Researcher: The target is a bacterial tetratricopeptide repeat protein: MKKILILILTLASVQGFTEEFNASTEYSRLETLYNHEIELGHYDRAIKILLDLDEMFPGETEILFKLVDAYVKKGKAVPCWIMLSPWSAATESDILNRKKAEKLLENKDLKNHCN

The starting nanobody, numbered sequentially along its chain, is: QVQLVESGGGLVQAGDSLRLSCAASGRTSKVLSMAWFRQAPGKEREFVAAIDLKDDSTYYADSVRGRFTISKDNAKNTVNLRMNSLKSEDTAIYYCAAARFNIDEFVEEQSLYSYWGQGTQVTVSS

Predicted starting complex, target first:
């Protein structure tokens, strides 16, 4: 949340405030829906939400990690594009999120299907 | 980023067969599931059939099971809907839809599909 808000705040004053508020509100709404669907075991709905978030915030490592986690929970191979995409590496949290994703893939008998 | 174009619609008689095609172009590597939906006049758009492009699993609405067949042609980046034993109730605009992931639950939910064609009319006369 706070990293995403900081990235948005680089815009012009009035327009930047409106865009920050709309993006922050939409992120919070989608994250709430994602948490709900994951709790219910509705992994396809959760994946759709995360794909929408990834399109809005490309490279955001919390979103990419959650995609890996959702596919693993679904019991399906993680699409190669997720791990091949350019993950942000700006913070220690970004690096940790990548390592956690790699660890999840190591600990499962599910293999990525690359085409 | 992905464009879907349906073809093959038209006017046919009850009992006839018809084959619809959906051609995908653009960033098609992002397309992992495809589906057909249809909308009859005055009705809500409803699910018809879906295919998982990775493992070829298929899904059908009860109203078309046994009469319609969804298939893919990897060489042409197309998905086809073969419609046999057509009934007047099958009259609708048929829409192709595509998803950015492999769907195997809630396949009938329109919100899971990110890309949509403009539709092709199928009219079945008695």
């Amino acid at each position: 949340m706070k990293k995403i808000l900081i990235l948005i705040l680089t815009l012009a004053s009035v327009q930047g405030f409106t865009e920050e508020f709309n993006a922050s509100t939409e992120y919070s709404r989608l994250e709430t829906l994602y948490n709900h669907e994951i709790e219910l075991g509705h992994y396809d709905r959760a994946i759709k939400i995360l794909l929408d978030l990834d399109e809005m915030f490309p490279g955001e490592t919390e979103i990419l990690f959650k995609l890996v986690d959702a596919y693993v929970k679904k019991g399906k191979a993680v699409p190669c594009w997720i791990m091949l995409s350019p993950w942000s590496a700006a913070t220690e949290s970004d690096i940790l999120n990548r390592k956690k994703a790699e660890k999840l893939l190591e600990n499962k008998d599910l293999k990525n299907h690359c085409n | 980023q992905v464009q879907l174009v349906e073809s093959g619609g038209g006017l046919v008689q009850a009992g006839d067969s018809l084959r619809l095609s959906c051609a995908a172009s653009g960033r098609t590597s992002k397309v992992l599931s495809m589906a057909w939906f249809r909308q009859a006049p005055g009705k809500e758009r409803e699910f018809v059939a879906a295919i998982d492009l990775k493992d070829d699993s298929t899904y059908y609405a009860d109203s078309v099971r046994g009469r319609f067949t969804i298939s893919k042609d990897n060489a042409k980046n197309t998905v086809n809907l073969r419609m046999n034993s057509l009934k007047s109730e099958d009259t609708a605009i048929y829409y192709c839809a595509a998803a950015r992931f492999n769907i195997d639950e809630f396949v009938e939910e329109q919100s899971l599909y990110s890309y949509w064609g403009q539709g092709t009319q199928v009219t079945v006369s008695s």

Where do they meet?

Modeller: The binder's CDR3 lies against a largely helical patch of the target, spanning His42 to Glu55, plus Lys74 and Lys76. Charged side chains there surround the hydrophobic Ile47 and Leu51. All structures and binding effects here are computed predictions, not measurements.

Researcher: How does S114T, in CDR3, stack up against the starting baseline?

Modeller: Roughly level in predicted binding. Threonine, like serine, only grazes target Lys48. Binder Leu112 gains contact with target Arg45, to no evident benefit. The baseline stays.

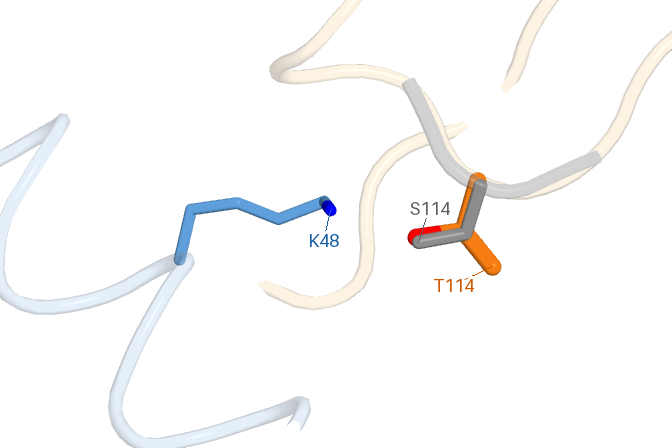
S114T beside target Lys48, with the old side chain gray, the new one orange and target residues blue. Each close-up shows one of several predicted models, with close polar atoms joined by dashes; the text counts only contacts that most of the models share.

Researcher: Does F101Y/S114I hold the target more tightly?

Modeller: Seemingly not; its predicted grip loosens sharply, so it is dropped. Binder Phe101 originally rests against target Asp44, Ile47, Lys48 and Leu51. The variant has no reliable placement, and this round cannot separate the two mutations.

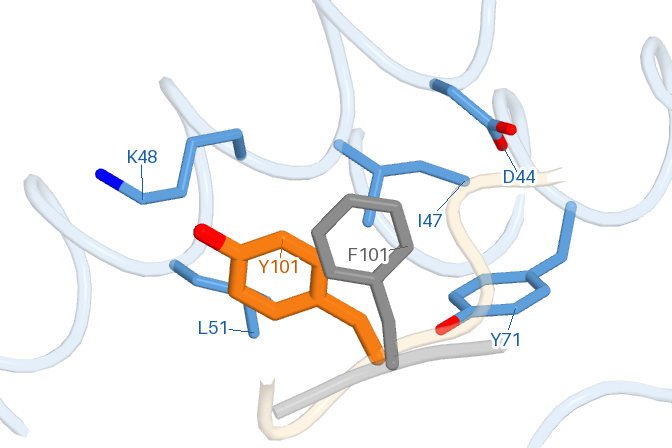
F101Y near target Asp44, Ile47, Lys48 and Leu51, with the variant overlaid on the earlier pose.

Researcher: Any binding benefit from S111V?

Modeller: None. It is a large predicted liability, and the baseline stands. Binder Ser111 hydrogen-bonds to target Lys48 through its backbone, which valine could also do, so that contact doesn't explain why the docking becomes uncertain.

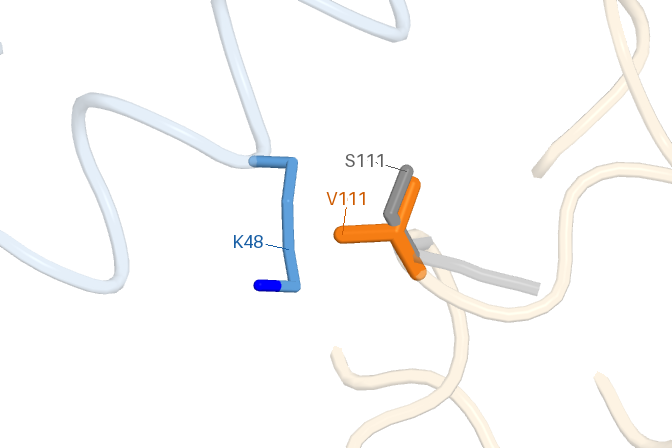
S111V beside target Lys48.

Researcher: Is S114D likely to harm binding?

Modeller: No, it is predicted to help greatly and becomes the baseline. Aspartate turns a glancing contact with target Lys48 into a salt bridge. That apparently outweighs sitting near the target's negative Asp52 and losing the Ser111 backbone bond. Binder Leu112 also reaches target Arg45, but it did so with the neutral threonine too.

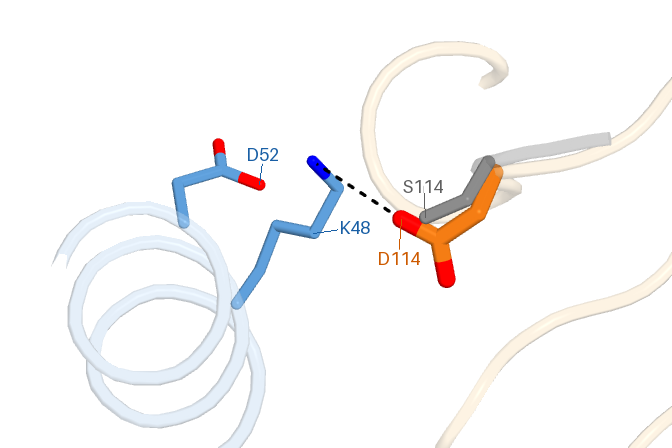
S114D with target Lys48 and Asp52.

Researcher: If K30R were made, would binding suffer?

Modeller: No, it is expected to hold steady. In CDR1, arginine lies against target Trp81, which lysine only brushes. Its flat guanidinium group suits an aromatic ring, but the added contact doesn't displace the baseline.

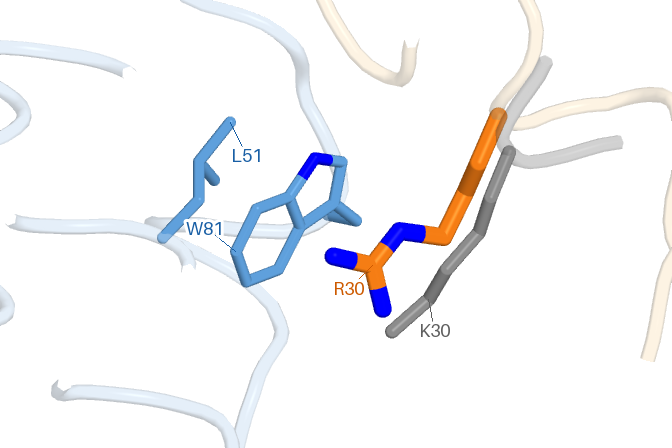
K30R near target Leu51 and Trp81.

Researcher: What is the effect of L112I?

Modeller: Negative, by prediction, so leucine stays. Leucine contacts target Asp44, Arg45 and Lys48, while isoleucine keeps only Asp44. Branching closer to the backbone probably costs it reach, and new packing of binder Asp114 against Lys48 doesn't compensate.

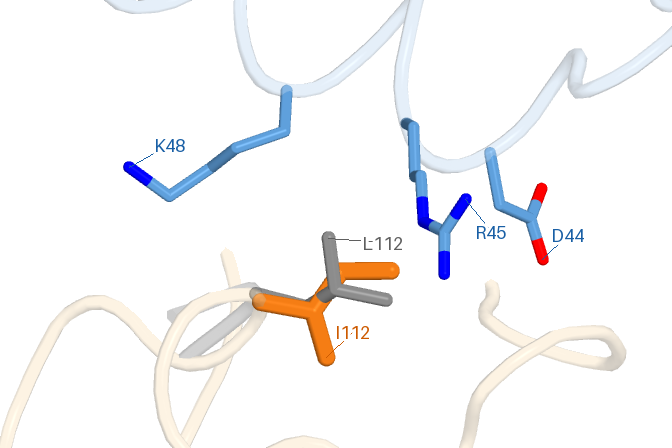
L112I with target Asp44, Arg45 and Lys48.

Researcher: How does F101Y alone compare with the baseline?

Modeller: Far behind in predicted binding, and it is discarded. The added hydroxyl is enough to leave the complex without a dependable model. I infer that the space by target Ile47 and Leu51 poorly accommodates a longer, more polar side chain.

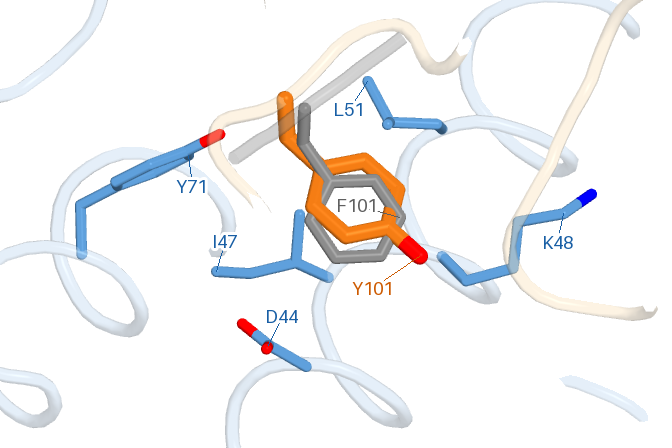
F101Y among target Asp44, Ile47, Lys48, Leu51 and Tyr71.

Researcher: Does K30R/F101L grip more tightly?

Modeller: The prediction says yes, and both mutations enter the baseline. Binder Arg30 again meets target Trp81. Leu101 keeps the contacts with target Asp44, Ile47 and Leu51 but gives up Lys48. Since K30R alone was neutral, the compact leucine is the likelier contributor, though it may need its partner.

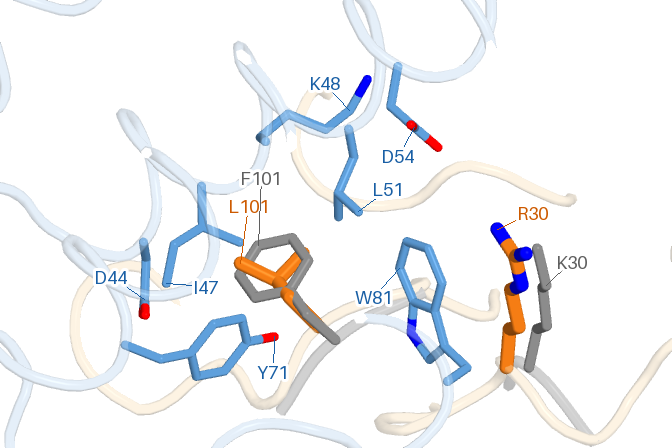
K30R/F101L with target residues including Asp44, Ile47, Leu51 and Trp81.

Researcher: Is there anything to gain from L101R/E109A?

Modeller: No, the pair is a severe predicted liability and is set aside. No trustworthy pose emerges. Arginine puts a charge where leucine meets target Ile47 and Leu51, and alanine removes Glu109's salt bridge to target Arg45. Either could be responsible.

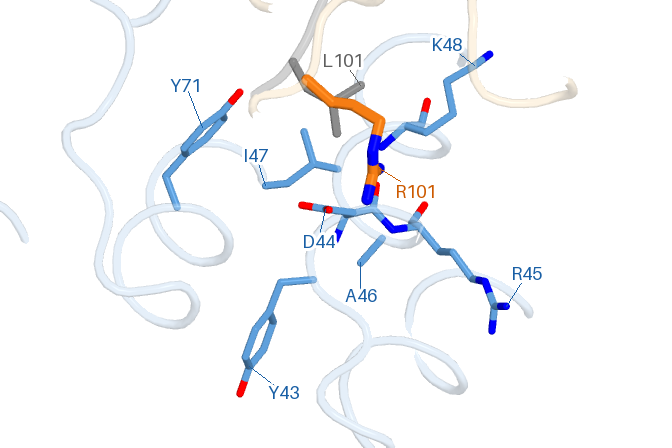
L101R near target Asp44, Ile47 and Lys48, with the variant overlaid on the earlier pose.

Researcher: Is the reversion D114S likely to be harmful?

Modeller: Yes, it is predicted to weaken binding, so aspartate stays. The salt bridge to target Lys48 disappears, and the return of binder Ser111's backbone bond doesn't make up for it. This supports charge pairing as aspartate's advantage.

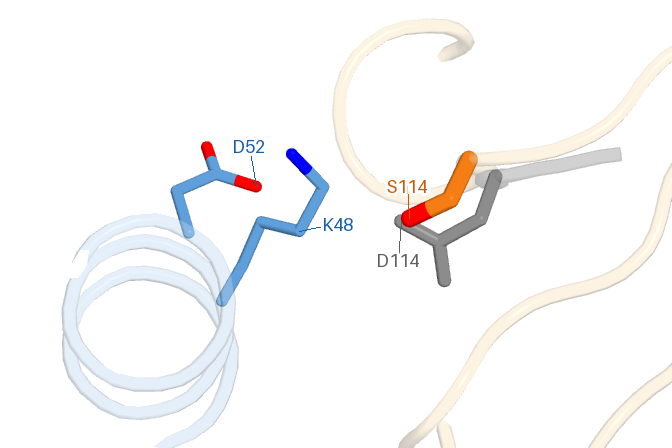
D114S with target Lys48 and Asp52.

Researcher: Would binding suffer with D104G?

Modeller: Yes, badly, according to the model, and the baseline holds. Glycine keeps the backbone bond to target Asp44 but forfeits the salt bridges to Lys74 and Lys76. Binder Glu105 also loses its bonds to the backbone of target Tyr43 and Asp44, although Phe106 gains contact with Asp44. Aspartate may therefore help position its neighbours.

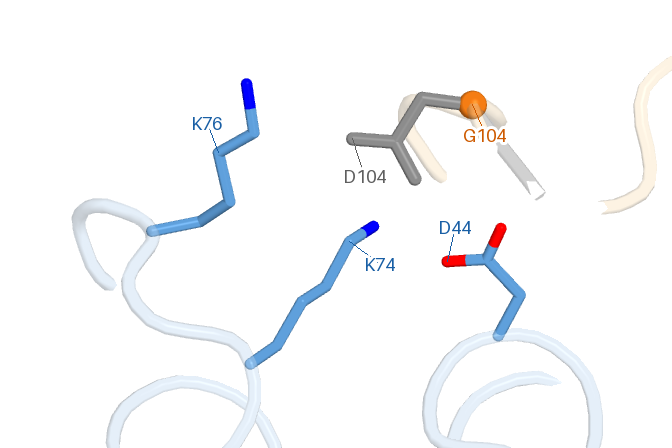
D104G with target Asp44, Lys74 and Lys76.

Researcher: What does D104Y/F106N do to binding?

Modeller: Negative, strongly so in the prediction, and neither is kept. Tyr104 leans on target Lys76 without aspartate's charge pairing. Asn106 trades phenylalanine's packing against target His42 and Arg45 for a hydrogen bond to Asp44. Binder Glu105 loses its hydrogen bonds too. The blame can't be divided from this round.

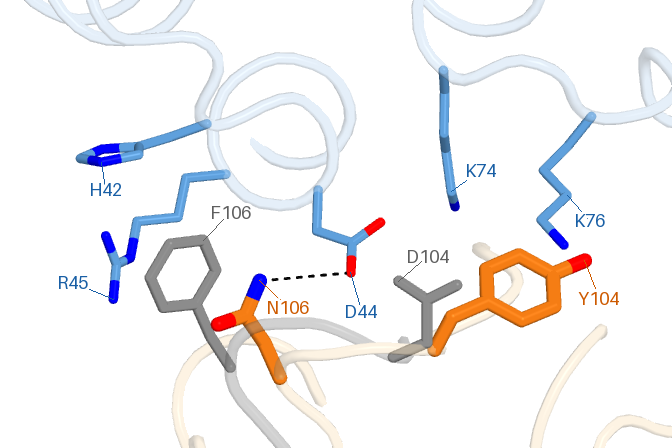
D104Y/F106N with target His42, Asp44, Arg45, Lys74 and Lys76.

Researcher: Where does E105Q stand against the baseline?

Modeller: Ahead in predicted binding, and it is carried forward. Glutamate sits close to the target's like-charged Asp44. Glutamine removes that repulsion, keeps the bonds to the backbone of Tyr43 and Asp44, adds one to Gly41 and nestles against His42. An amide can donate hydrogen bonds to backbone carbonyls, which plausibly suits this spot.

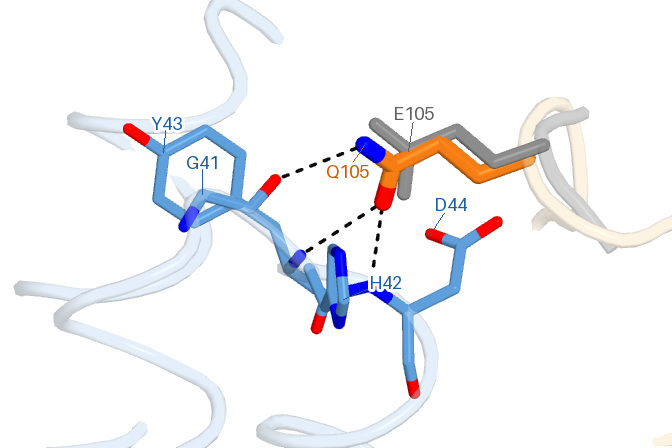
E105Q with target Gly41, His42, Tyr43 and Asp44.

Researcher: Does L112H tighten the hold?

Modeller: Seemingly not; the modelled hold is far weaker, so leucine remains. The variant can't be placed with confidence. A rigid, polar ring may fit poorly where leucine lies along target Asp44, Arg45 and Lys48. With the isoleucine result, this suggests that shape matters here.

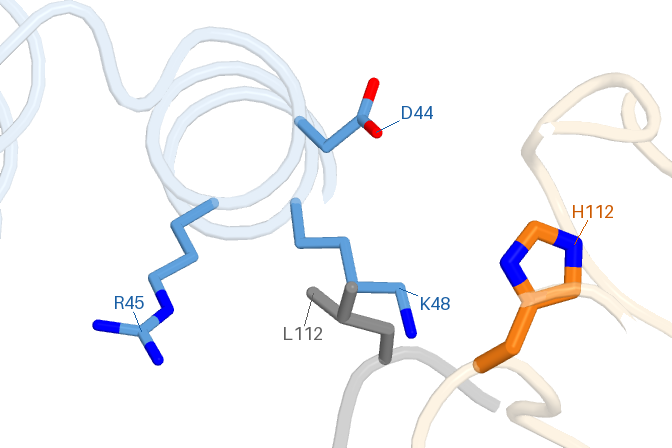
L112H near target Asp44, Arg45 and Lys48.

Researcher: Does D104Q bring any benefit?

Modeller: None. It is a predicted liability and isn't adopted. Glutamine keeps the backbone bond to target Asp44 and hydrogen-bonds to Lys76, but both lysine salt bridges are gone. Here the negative charge seems worth having despite the nearby Asp44.

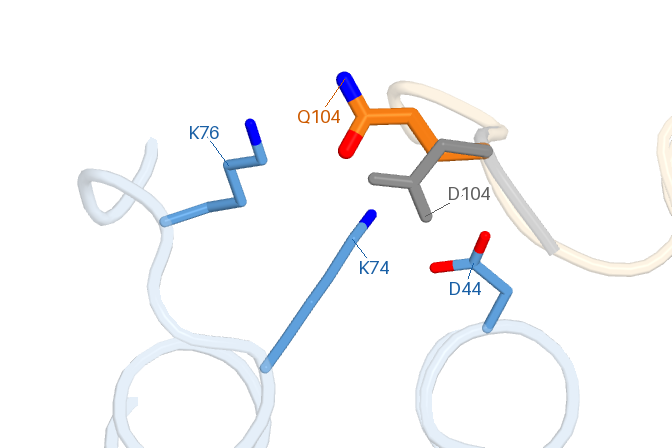
D104Q with target Asp44, Lys74 and Lys76.

Researcher: Is F106L likely to hurt?

Modeller: Yes, the predicted harm is large, so phenylalanine stays. Leucine still touches target Arg45 and gains a backbone bond to Asp44, but both it and binder Gln105 lose contact with target His42. The broad ring probably spans His42 and Arg45 in a way leucine cannot.

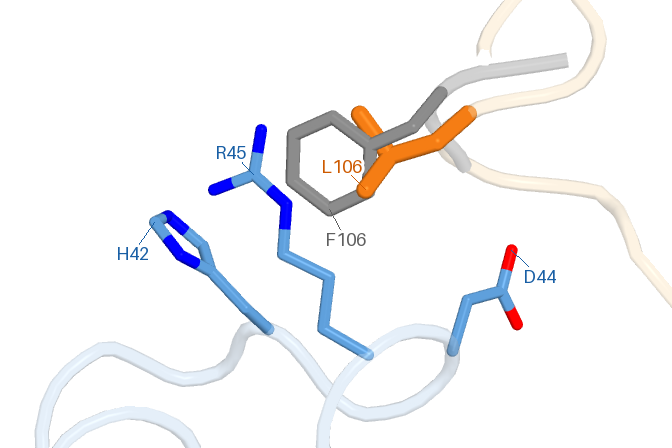
F106L with target His42, Asp44 and Arg45.

Researcher: If D55W/Q105L were made, would binding suffer?

Modeller: Yes, it is expected to suffer heavily, and the baseline is unchanged. In CDR2, Asp55 forms a salt bridge with target Lys76, whereas tryptophan merely skims Lys76, Ala77 and His113. Leu105 retains only its backbone bond to target Asp44, losing glutamine's side-chain bonds and packing. Both losses could contribute.

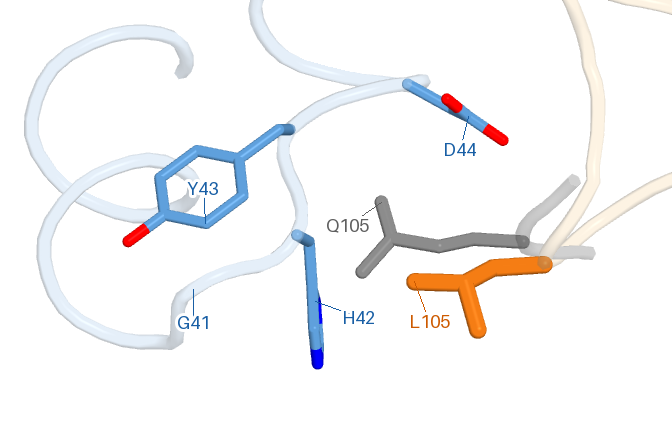
Q105L with target Gly41, His42, Tyr43 and Asp44.

Researcher: Which design comes out best overall?

Modeller: The one carrying K30R/F101L/E105Q/S114D, with a confidently modelled interface and far better predicted binding than the start: QVQLVESGGGLVQAGDSLRLSCAASGRTSRVLSMAWFRQAPGKEREFVAAIDLKDDSTYYADSVRGRFTISKDNAKNTVNLRMNSLKSEDTAIYYCAAARLNIDQFVEEQSLYDYWGQGTQVTVSS

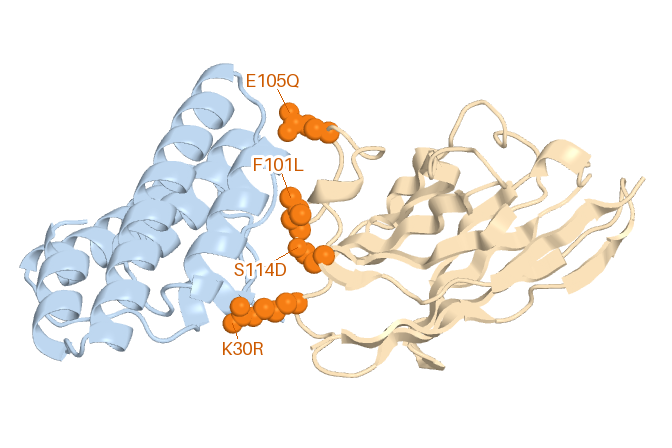
The final complex, with the target pale blue, the binder pale orange and side chains that differ from the start as orange spheres.

Researcher: So what does this target want from a binder?

Modeller: The predictions favor acidic side chains facing its lysines: binder Asp114 for Lys48, and Asp104 for Lys74 and Lys76. At 105, beside the target's Asp44 and the backbone running from Gly41, they prefer a neutral amide.

For packing, they favor a compact hydrophobe at 101 against target Ile47 and Leu51, phenylalanine at 106 across His42 and Arg45, and leucine at 112 along Arg45 and Lys48.

The design also retains salt bridges from binder Arg100 to target Asp52 and Glu55, Glu109 to Arg45, and Asp55 to Lys76, though no round isolates their value. Arg30 on target Trp81 makes little predicted difference alone.

The predictions argue against tyrosine at 101, valine at 111, isoleucine or histidine at 112, shrinking Phe106 to leucine, and removing the charge at 104 or 114.